Recognition of an archaeal acylphosphatase by an antibody Fv

An arginine projected from a helix of the target, an archaeal acylphosphatase, with a phenylalanine on one side and a tyrosine on the other. The starting antibody Fv met it with heavy-chain carboxylates, a heavy-chain aromatic ring and a light-chain hydrogen bond. All structures and binding outcomes described here were computed, not measured.

Target sequence: MVSKKIIVSGRVQGVFYRRFVYNYAIKLGLKGYVKNLVNGDVEIVVQGETSKINELIKECRKGPNGAYVENIELSEFEEKVFASFEIRY

Starting design: VH: QVQLLQGGAGLLKPSETLSLTCAVYGGSFRRFDWSWIRQPPGKGLEWIGEIEPEVALGYNPSLESRISISVDTSKNQVFLRVRFVTAADTAVYFCSGMMFPTSSDLITSIWGQGTMVTVSS VL: DIVMTQSPLSLPVTPGEPASISCRSSQSSVGSSGLNLLVWYLQKPGQAPHLLIYLASKRASGVPGRFSGSGSGTDFTLKISRVEVEDVGVYYCMQDFQNVYTFGQGTKLEIK

Here is the predicted structure of the unmutated complex.
Amino acid sequence: MVSKKIIVSGRVQGVFYRRFVYNYAIKLGLKGYVKNLVNGDVEIVVQGETSKINELIKECRKGPNGAYVENIELSEFEEKVFASFEIRY
Amino acid sequence: QVQLLQGGAGLLKPSETLSLTCAVYGGSFRRFDWSWIRQPPGKGLEWIGEIEPEVALGYNPSLESRISISVDTSKNQVFLRVRFVTAADTAVYFCSGMMFPTSSDLITSIWGQGTMVTVSS
Amino acid sequence: DIVMTQSPLSLPVTPGEPASISCRSSQSSVGSSGLNLLVWYLQKPGQAPHLLIYLASKRASGVPGRFSGSGSGTDFTLKISRVEVEDVGVYYCMQDFQNVYTFGQGTKLEIK
């Protein structure tokens, strides 16, 4: 059980990116959240098995149709345990 | 509970513009993805497009040049316009909403009852 | 274009018996969203459709446990373990591919 913070940069807002992440996270059994940042990036906080988190990261680099991912920044996340995966606003 | 009320029914002539409204009651308007779907008489469903209010908009490519979807967030309303209608646009038009949960595992999915639109031949 | 093909198109069933509906997409989700967002809807006579299953296998709120969804890639199945009279209607699969939603042609479930 690990937690990661993922910041995705590029053309990633206005293309249903958060819905793409939510659907993948639920399929993978991951917990956490995804939200749009004011600077145009997308923030993802994810908890679960390392192999499933790595699979989510791989899919986040592809993104949905219409997205263009320029960069993904990973960092550790130490806060609380999540019971679900949510889209935050 | 979130509820949808579709307005109007219509008989249109070819080349006119179809305009439909979906009024949303019960809150959370900005958190839904709102869609329009149509169903020609006796046939299956066809997706027209979707809007996440103030965030994102997507259209069926086969219809994109003739359609627009918009919202009025102050009135919690979703709109569909279809320009240059023909008899092929005759269908029941549904608005539909899907909201992803913020604190539970339950997706909310709601549909209007549909508006019959007939375009004369 | 993506084509979603349902089988059978007409499904007469005796109440209490199982039912199975197949949905196949003409393409796998390669090079786009990469996720099979397969949804099942039921449209009861005279009503709007309502959600049964999302993400291929997750039941929507209020959907009875006799409904189950499975599959991945291009092949998906909806099963009803014991059909009830209230289950009559047209079942549609739908998939999001490249932000375009495509419905199957529908399967009409009827009571024999």

Residues were numbered sequentially along each chain, making that arginine R19. Each mutant was made from the best design so far and compared with it, and mutations were carried forward only where stated.

The first mutation was A to G at heavy-chain position 56, in CDR-H2, where alanine rested against target G14 and F16. The modelled interface deteriorated. The mutant could not be placed reliably on the target, so a role for the lost methyl group in seating the loop was only an inference.

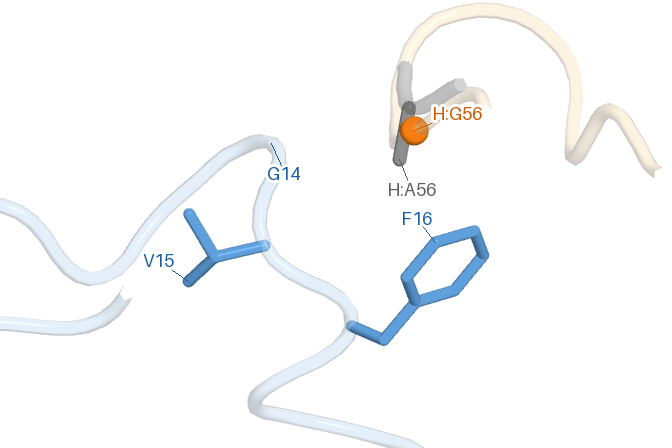
Heavy-chain A to G at position 56 near target G14, V15 and F16, with the old side chain gray, the new orange and target residues blue. These views use one predicted model apiece and draw its polar contacts as dashes; the text goes by what most predictions agree on, which may be fewer bonds.

In CDR-H3, F to Y at heavy-chain position 100 added a hydroxyl to a ring lying against target R19, Y22 and I87. This mutant was predicted to bind more tightly and was carried forward. Tyrosine kept the same partners, although light-chain L55 lost a backbone hydrogen bond to target K27. A polar ring edge may have suited these partly polar surroundings, but no new contact explained the gain.

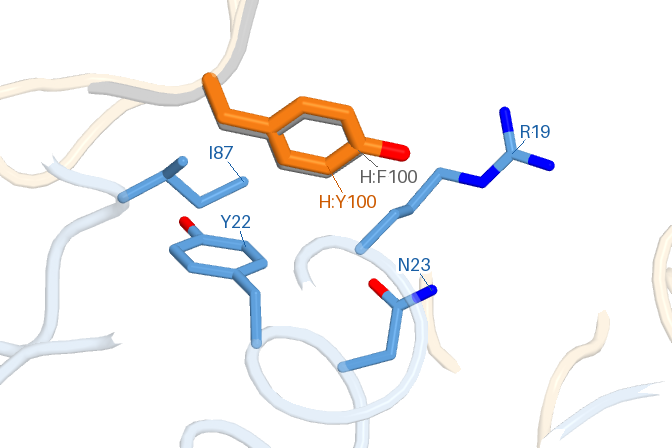
Heavy-chain F to Y at position 100, with target R19, Y22, N23 and I87.

A double mutant combined E to M at heavy-chain position 50 with S to R at light-chain position 32. The glutamate had touched target F16 and formed a salt bridge with R19, while the serine had grazed target E59 and K62. Predicted binding was far weaker, and no dependable pose emerged. Loss of the salt bridge was a plausible cause, but neither mutation was tested alone.

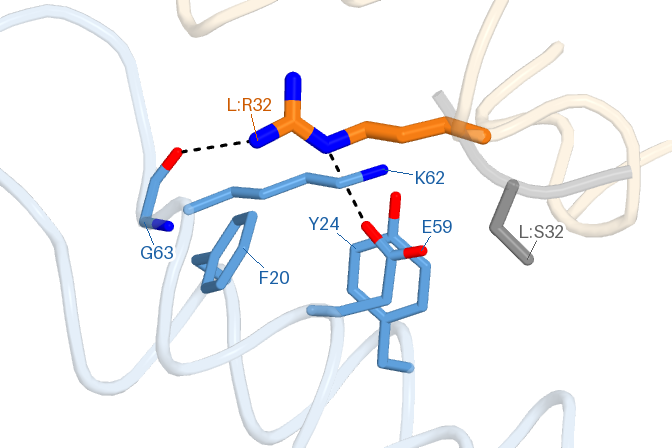
Light-chain S to R at position 32, with target Y24, E59 and K62.

The mutation D to Y at heavy-chain position 33 replaced a CDR-H1 carboxylate that also paired with target R19. The modelled interface improved greatly, and this became the best design so far. Tyrosine lay against both F16 and R19 of the target. Covering these side chains with a ring was probably worth more than the salt bridge, particularly as heavy-chain E50 still supplied a countercharge.

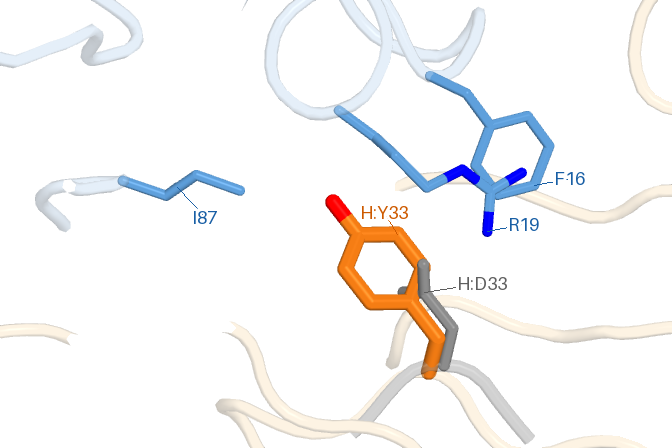
Heavy-chain D to Y at position 33, with target F16, R19 and I87.

Nearby, R to V at heavy-chain position 31 shortened a side chain that leaned on target Y89. The change was predicted to impair binding. Valine still reached Y89, heavy-chain P53 joined it there, and heavy-chain E52 gained contacts with target F16, while light-chain K58 left target I26. These mixed shifts offered no clear explanation.

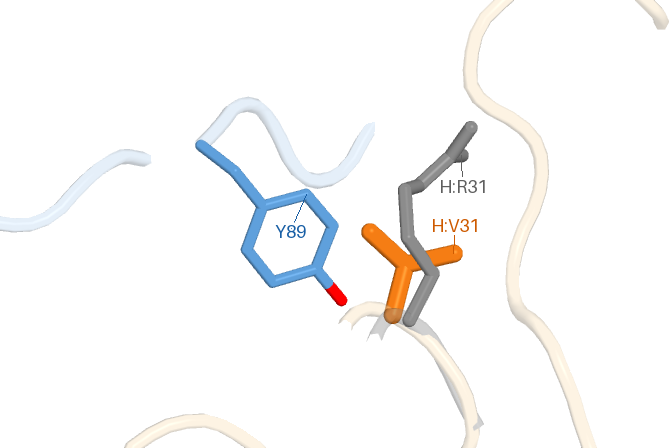
Heavy-chain R to V at position 31, beside target Y89.

With P to I at heavy-chain position 101, CDR-H3 exchanged a residue that sat against target Y22. The mutant was predicted to bind more weakly. Isoleucine found no lasting contact, although heavy-chain T102 now met target E86. The rigid proline ring may have held the loop in a shape suited to Y22.

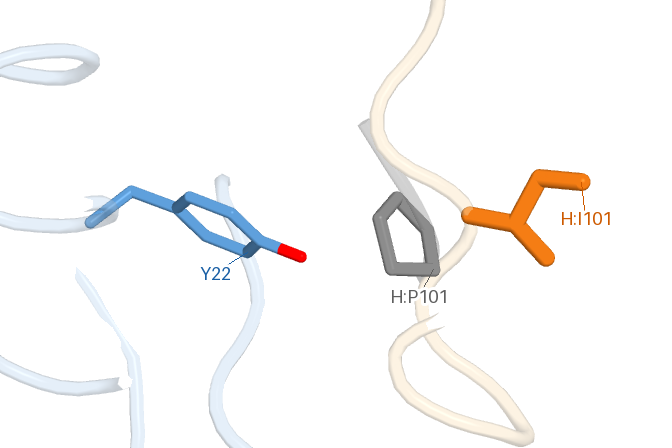
Heavy-chain P to I at position 101, beside target Y22.

In CDR-L1, L to F at light-chain position 35 altered a residue that touched target Y24 and K27 and made a backbone hydrogen bond to Y24. Predicted binding was essentially unchanged. Phenylalanine settled against target N23 and Y24, and heavy-chain P101 lost contact with target Y22. The larger ring apparently traded one fit for a comparable one.

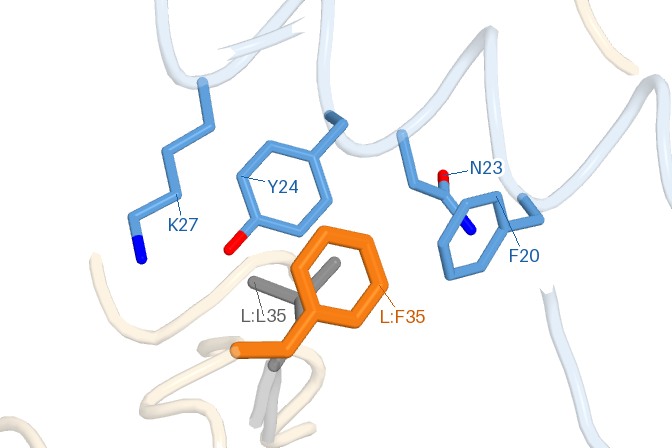
Light-chain L to F at position 35, with target F20, N23, Y24 and K27.

The mutation G to W at heavy-chain position 58 put an indole where glycine had only brushed target F16. The modelled interface deteriorated sharply. Tryptophan reached target F16 and N65, but heavy-chain E50 and light-chain N99 both lost contact with F16, and N99 lost its hydrogen bond to target R19. The added bulk seemed to displace neighbours that were already well placed.

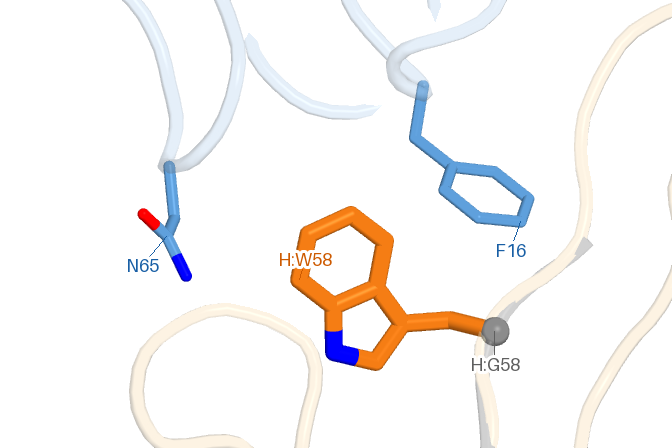
Heavy-chain G to W at position 58, with target F16 and N65.

Next, S to T at heavy-chain position 103 added a methyl group to a residue in marginal contact with target E86. This made little difference to predicted binding. Threonine had no persistent partner, suggesting that neither side chain contributed much.

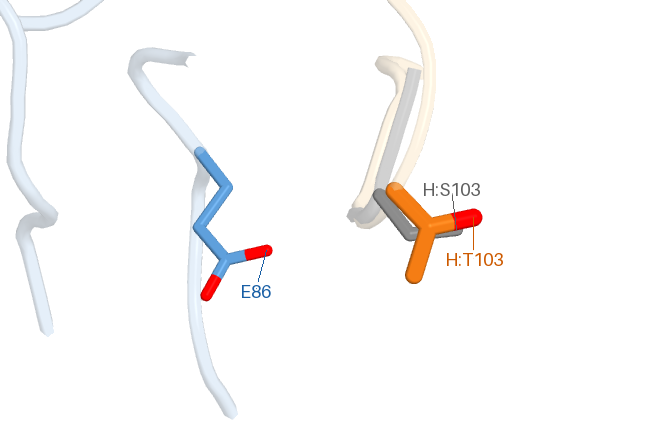
Heavy-chain S to T at position 103, near target E86.

The mutation Y to W at heavy-chain position 33 enlarged the ring lying against target F16 and R19. Weaker binding was predicted. Tryptophan retained both partners and also reached target I87, so the contacts alone did not account for the result. Tyrosine's size or hydroxyl may have matched the space better.

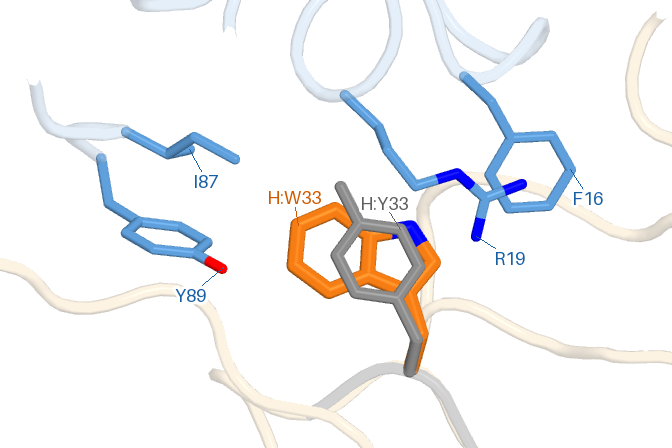
Heavy-chain Y to W at position 33, with target F16, R19, I87 and Y89.

Another mutant carried A to I at heavy-chain position 56, where alanine met target G14 and F16. It was predicted to bind far more weakly. Isoleucine made no stable contact, while heavy-chain E52 came against target F16 and heavy-chain E54 formed a salt bridge with target R18. The branched side chain probably forced the loop to shift. Together with the glycine result, this suggested room for about a methyl group.

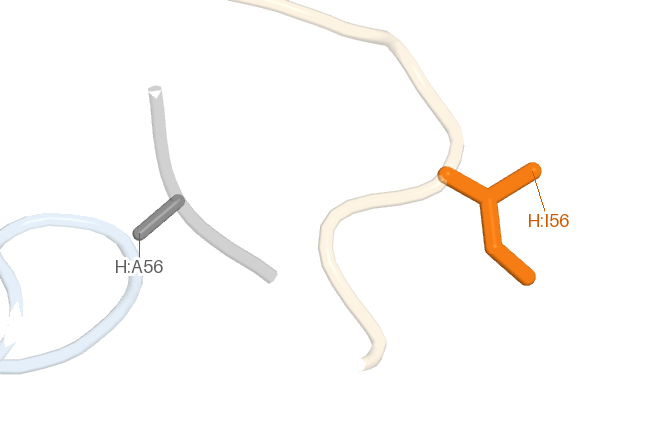
Heavy-chain A to I at position 56, with the old binder laid onto the new pose.

The mutations S to G at heavy-chain position 103 and Y to F at light-chain position 101 were made together. The serine had skimmed target E86, and the tyrosine had hydrogen-bonded to target R19. The modelled interface improved, and both were carried forward. Glycine formed backbone hydrogen bonds with target S84 and E86, whereas phenylalanine scarcely reached R19. Glycine may have let CDR-H3 approach more closely, but the gain could be assigned only to the pair.

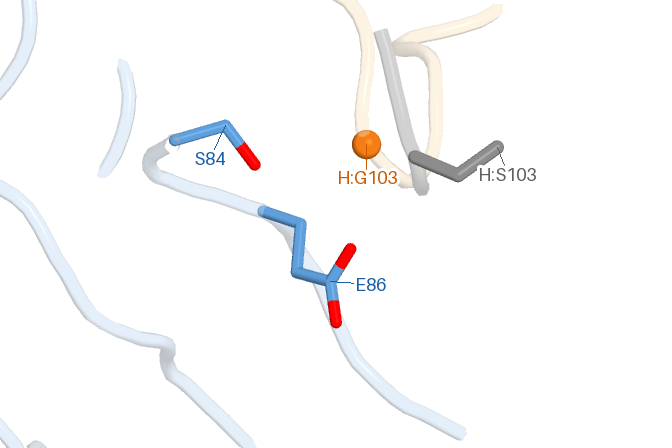
Heavy-chain S to G at position 103, with target S84 and E86.

Then G to P at heavy-chain position 103 replaced the residue whose backbone bonded to target S84 and E86. The mutation was predicted to impair binding. Proline rested on E86 without those hydrogen bonds, probably because it lacks an amide hydrogen and restricts the backbone.

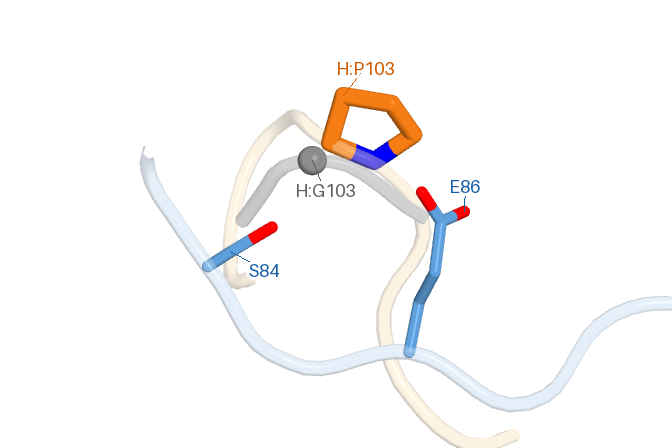
Heavy-chain G to P at position 103, with target S84 and E86.

One mutant joined A to G at heavy-chain position 56 with L to A at light-chain position 35. The old alanine had contacted target G14 and F16, and the leucine target N23 and Y24. The modelled interface deteriorated. Glycine kept only a faint touch on G14 and F16, and the new alanine just reached target K27, although light-chain S33 gained a backbone hydrogen bond to target Y24. Lost packing at either site could have been responsible.

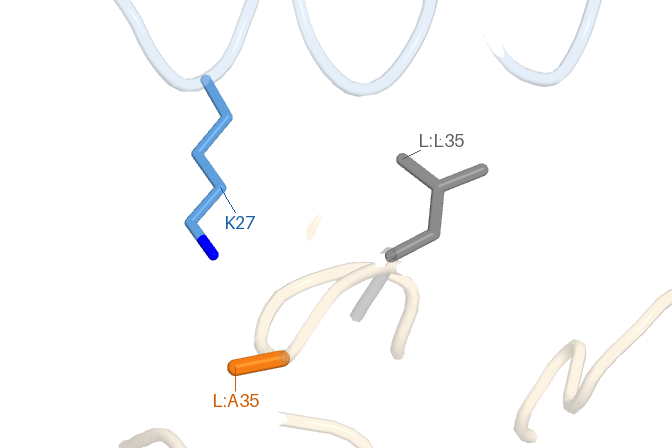
Light-chain L to A at position 35 near target K27, with the old binder laid onto the new pose.

The mutation S to G at light-chain position 33 removed a side chain at the fringe of target Y24 and E59. Predicted binding stayed about level. Glycine made no consistent contact and light-chain L35 drew away from target N23, changes that apparently cost little.

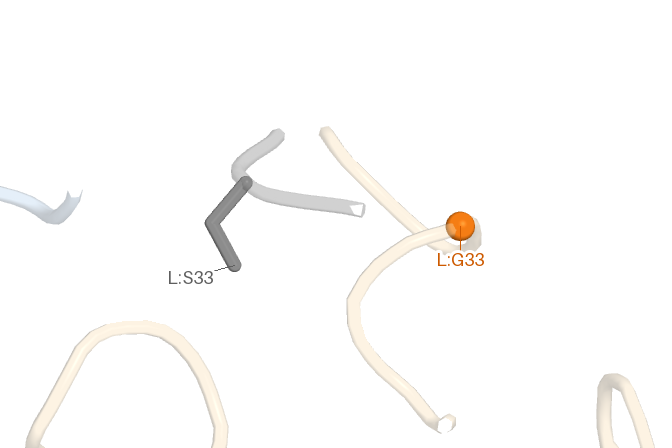
Light-chain S to G at position 33, with the old binder laid onto the new pose.

In CDR-H2, E to D at heavy-chain position 54 shortened an acidic residue with no regular target partner. The modelled interface neither improved nor deteriorated appreciably. Aspartate was equally unengaged, which likely explained the indifference.

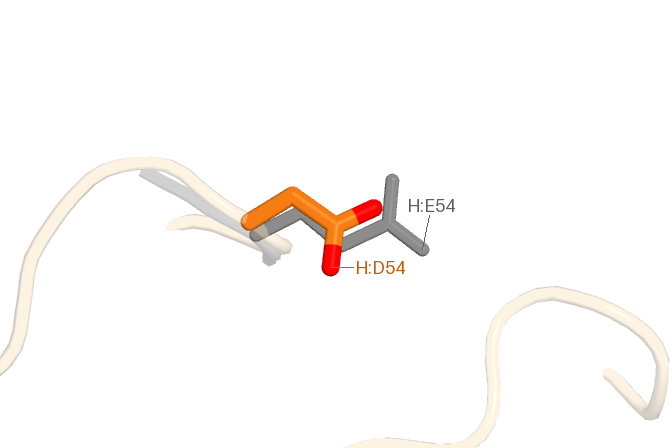
Heavy-chain E to D at position 54.

In CDR-L3, Q to T at light-chain position 98 changed a residue lying against target N65. The mutant was predicted to bind more weakly. Threonine still met N65, and light-chain S32 gained a hydrogen bond to target K62, leaving the decline unexplained by the contacts.

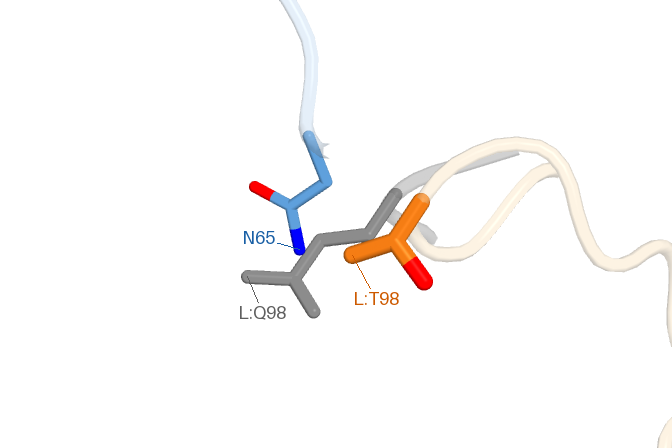
Light-chain Q to T at position 98, beside target N65.

The mutation R to M at heavy-chain position 30 removed the charge from a residue in glancing contact with target Y89. Predicted binding remained much the same. Methionine touched Y89 just as lightly, consistent with a peripheral position.

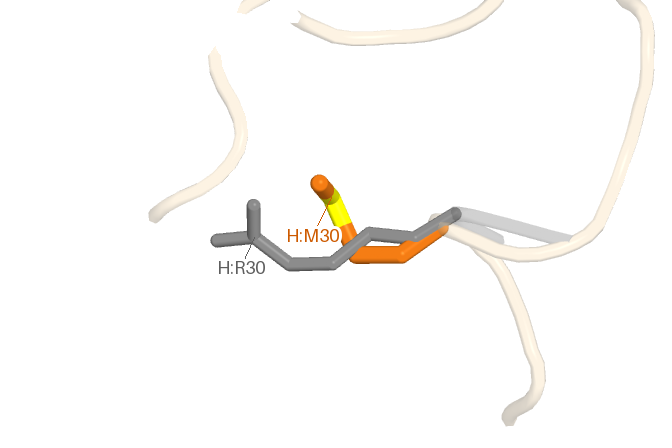
Heavy-chain R to M at position 30.

The best design overall carried heavy-chain Y33, Y100 and G103 and light-chain F101. It was predicted to bind far more tightly than the starting design, and its interface was modelled with moderate confidence.

Final design: VH: QVQLLQGGAGLLKPSETLSLTCAVYGGSFRRFYWSWIRQPPGKGLEWIGEIEPEVALGYNPSLESRISISVDTSKNQVFLRVRFVTAADTAVYFCSGMMYPTGSDLITSIWGQGTMVTVSS VL: DIVMTQSPLSLPVTPGEPASISCRSSQSSVGSSGLNLLVWYLQKPGQAPHLLIYLASKRASGVPGRFSGSGSGTDFTLKISRVEVEDVGVYYCMQDFQNVFTFGQGTKLEIK

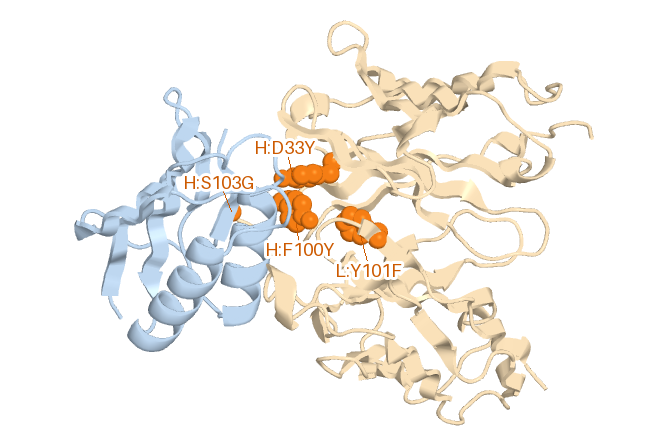
The final complex, with the target pale blue, the binder pale orange and side chains that differ from the start as orange spheres.

The predictions favored surrounding target F16 and R19 with aromatic rings while retaining a countercharge. On the heavy chain, this meant tyrosine over aspartate or tryptophan at position 33 and over phenylalanine at 100, with E50 paired to target R19 and E52 to target R18. They also favored heavy-chain R31 beside target Y89, proline at 101, and glycine at 103, whose backbone bonded to target S84 and E86 and which arrived together with light-chain F101. On the light chain, glutamine at position 98 suited target N65 better than threonine, and leucine or phenylalanine at 35 served near target N23 and Y24. The clearest thing to avoid was extra bulk around target F16, where the models preferred glycine to tryptophan at heavy-chain position 58 and alanine to either isoleucine or glycine at 56.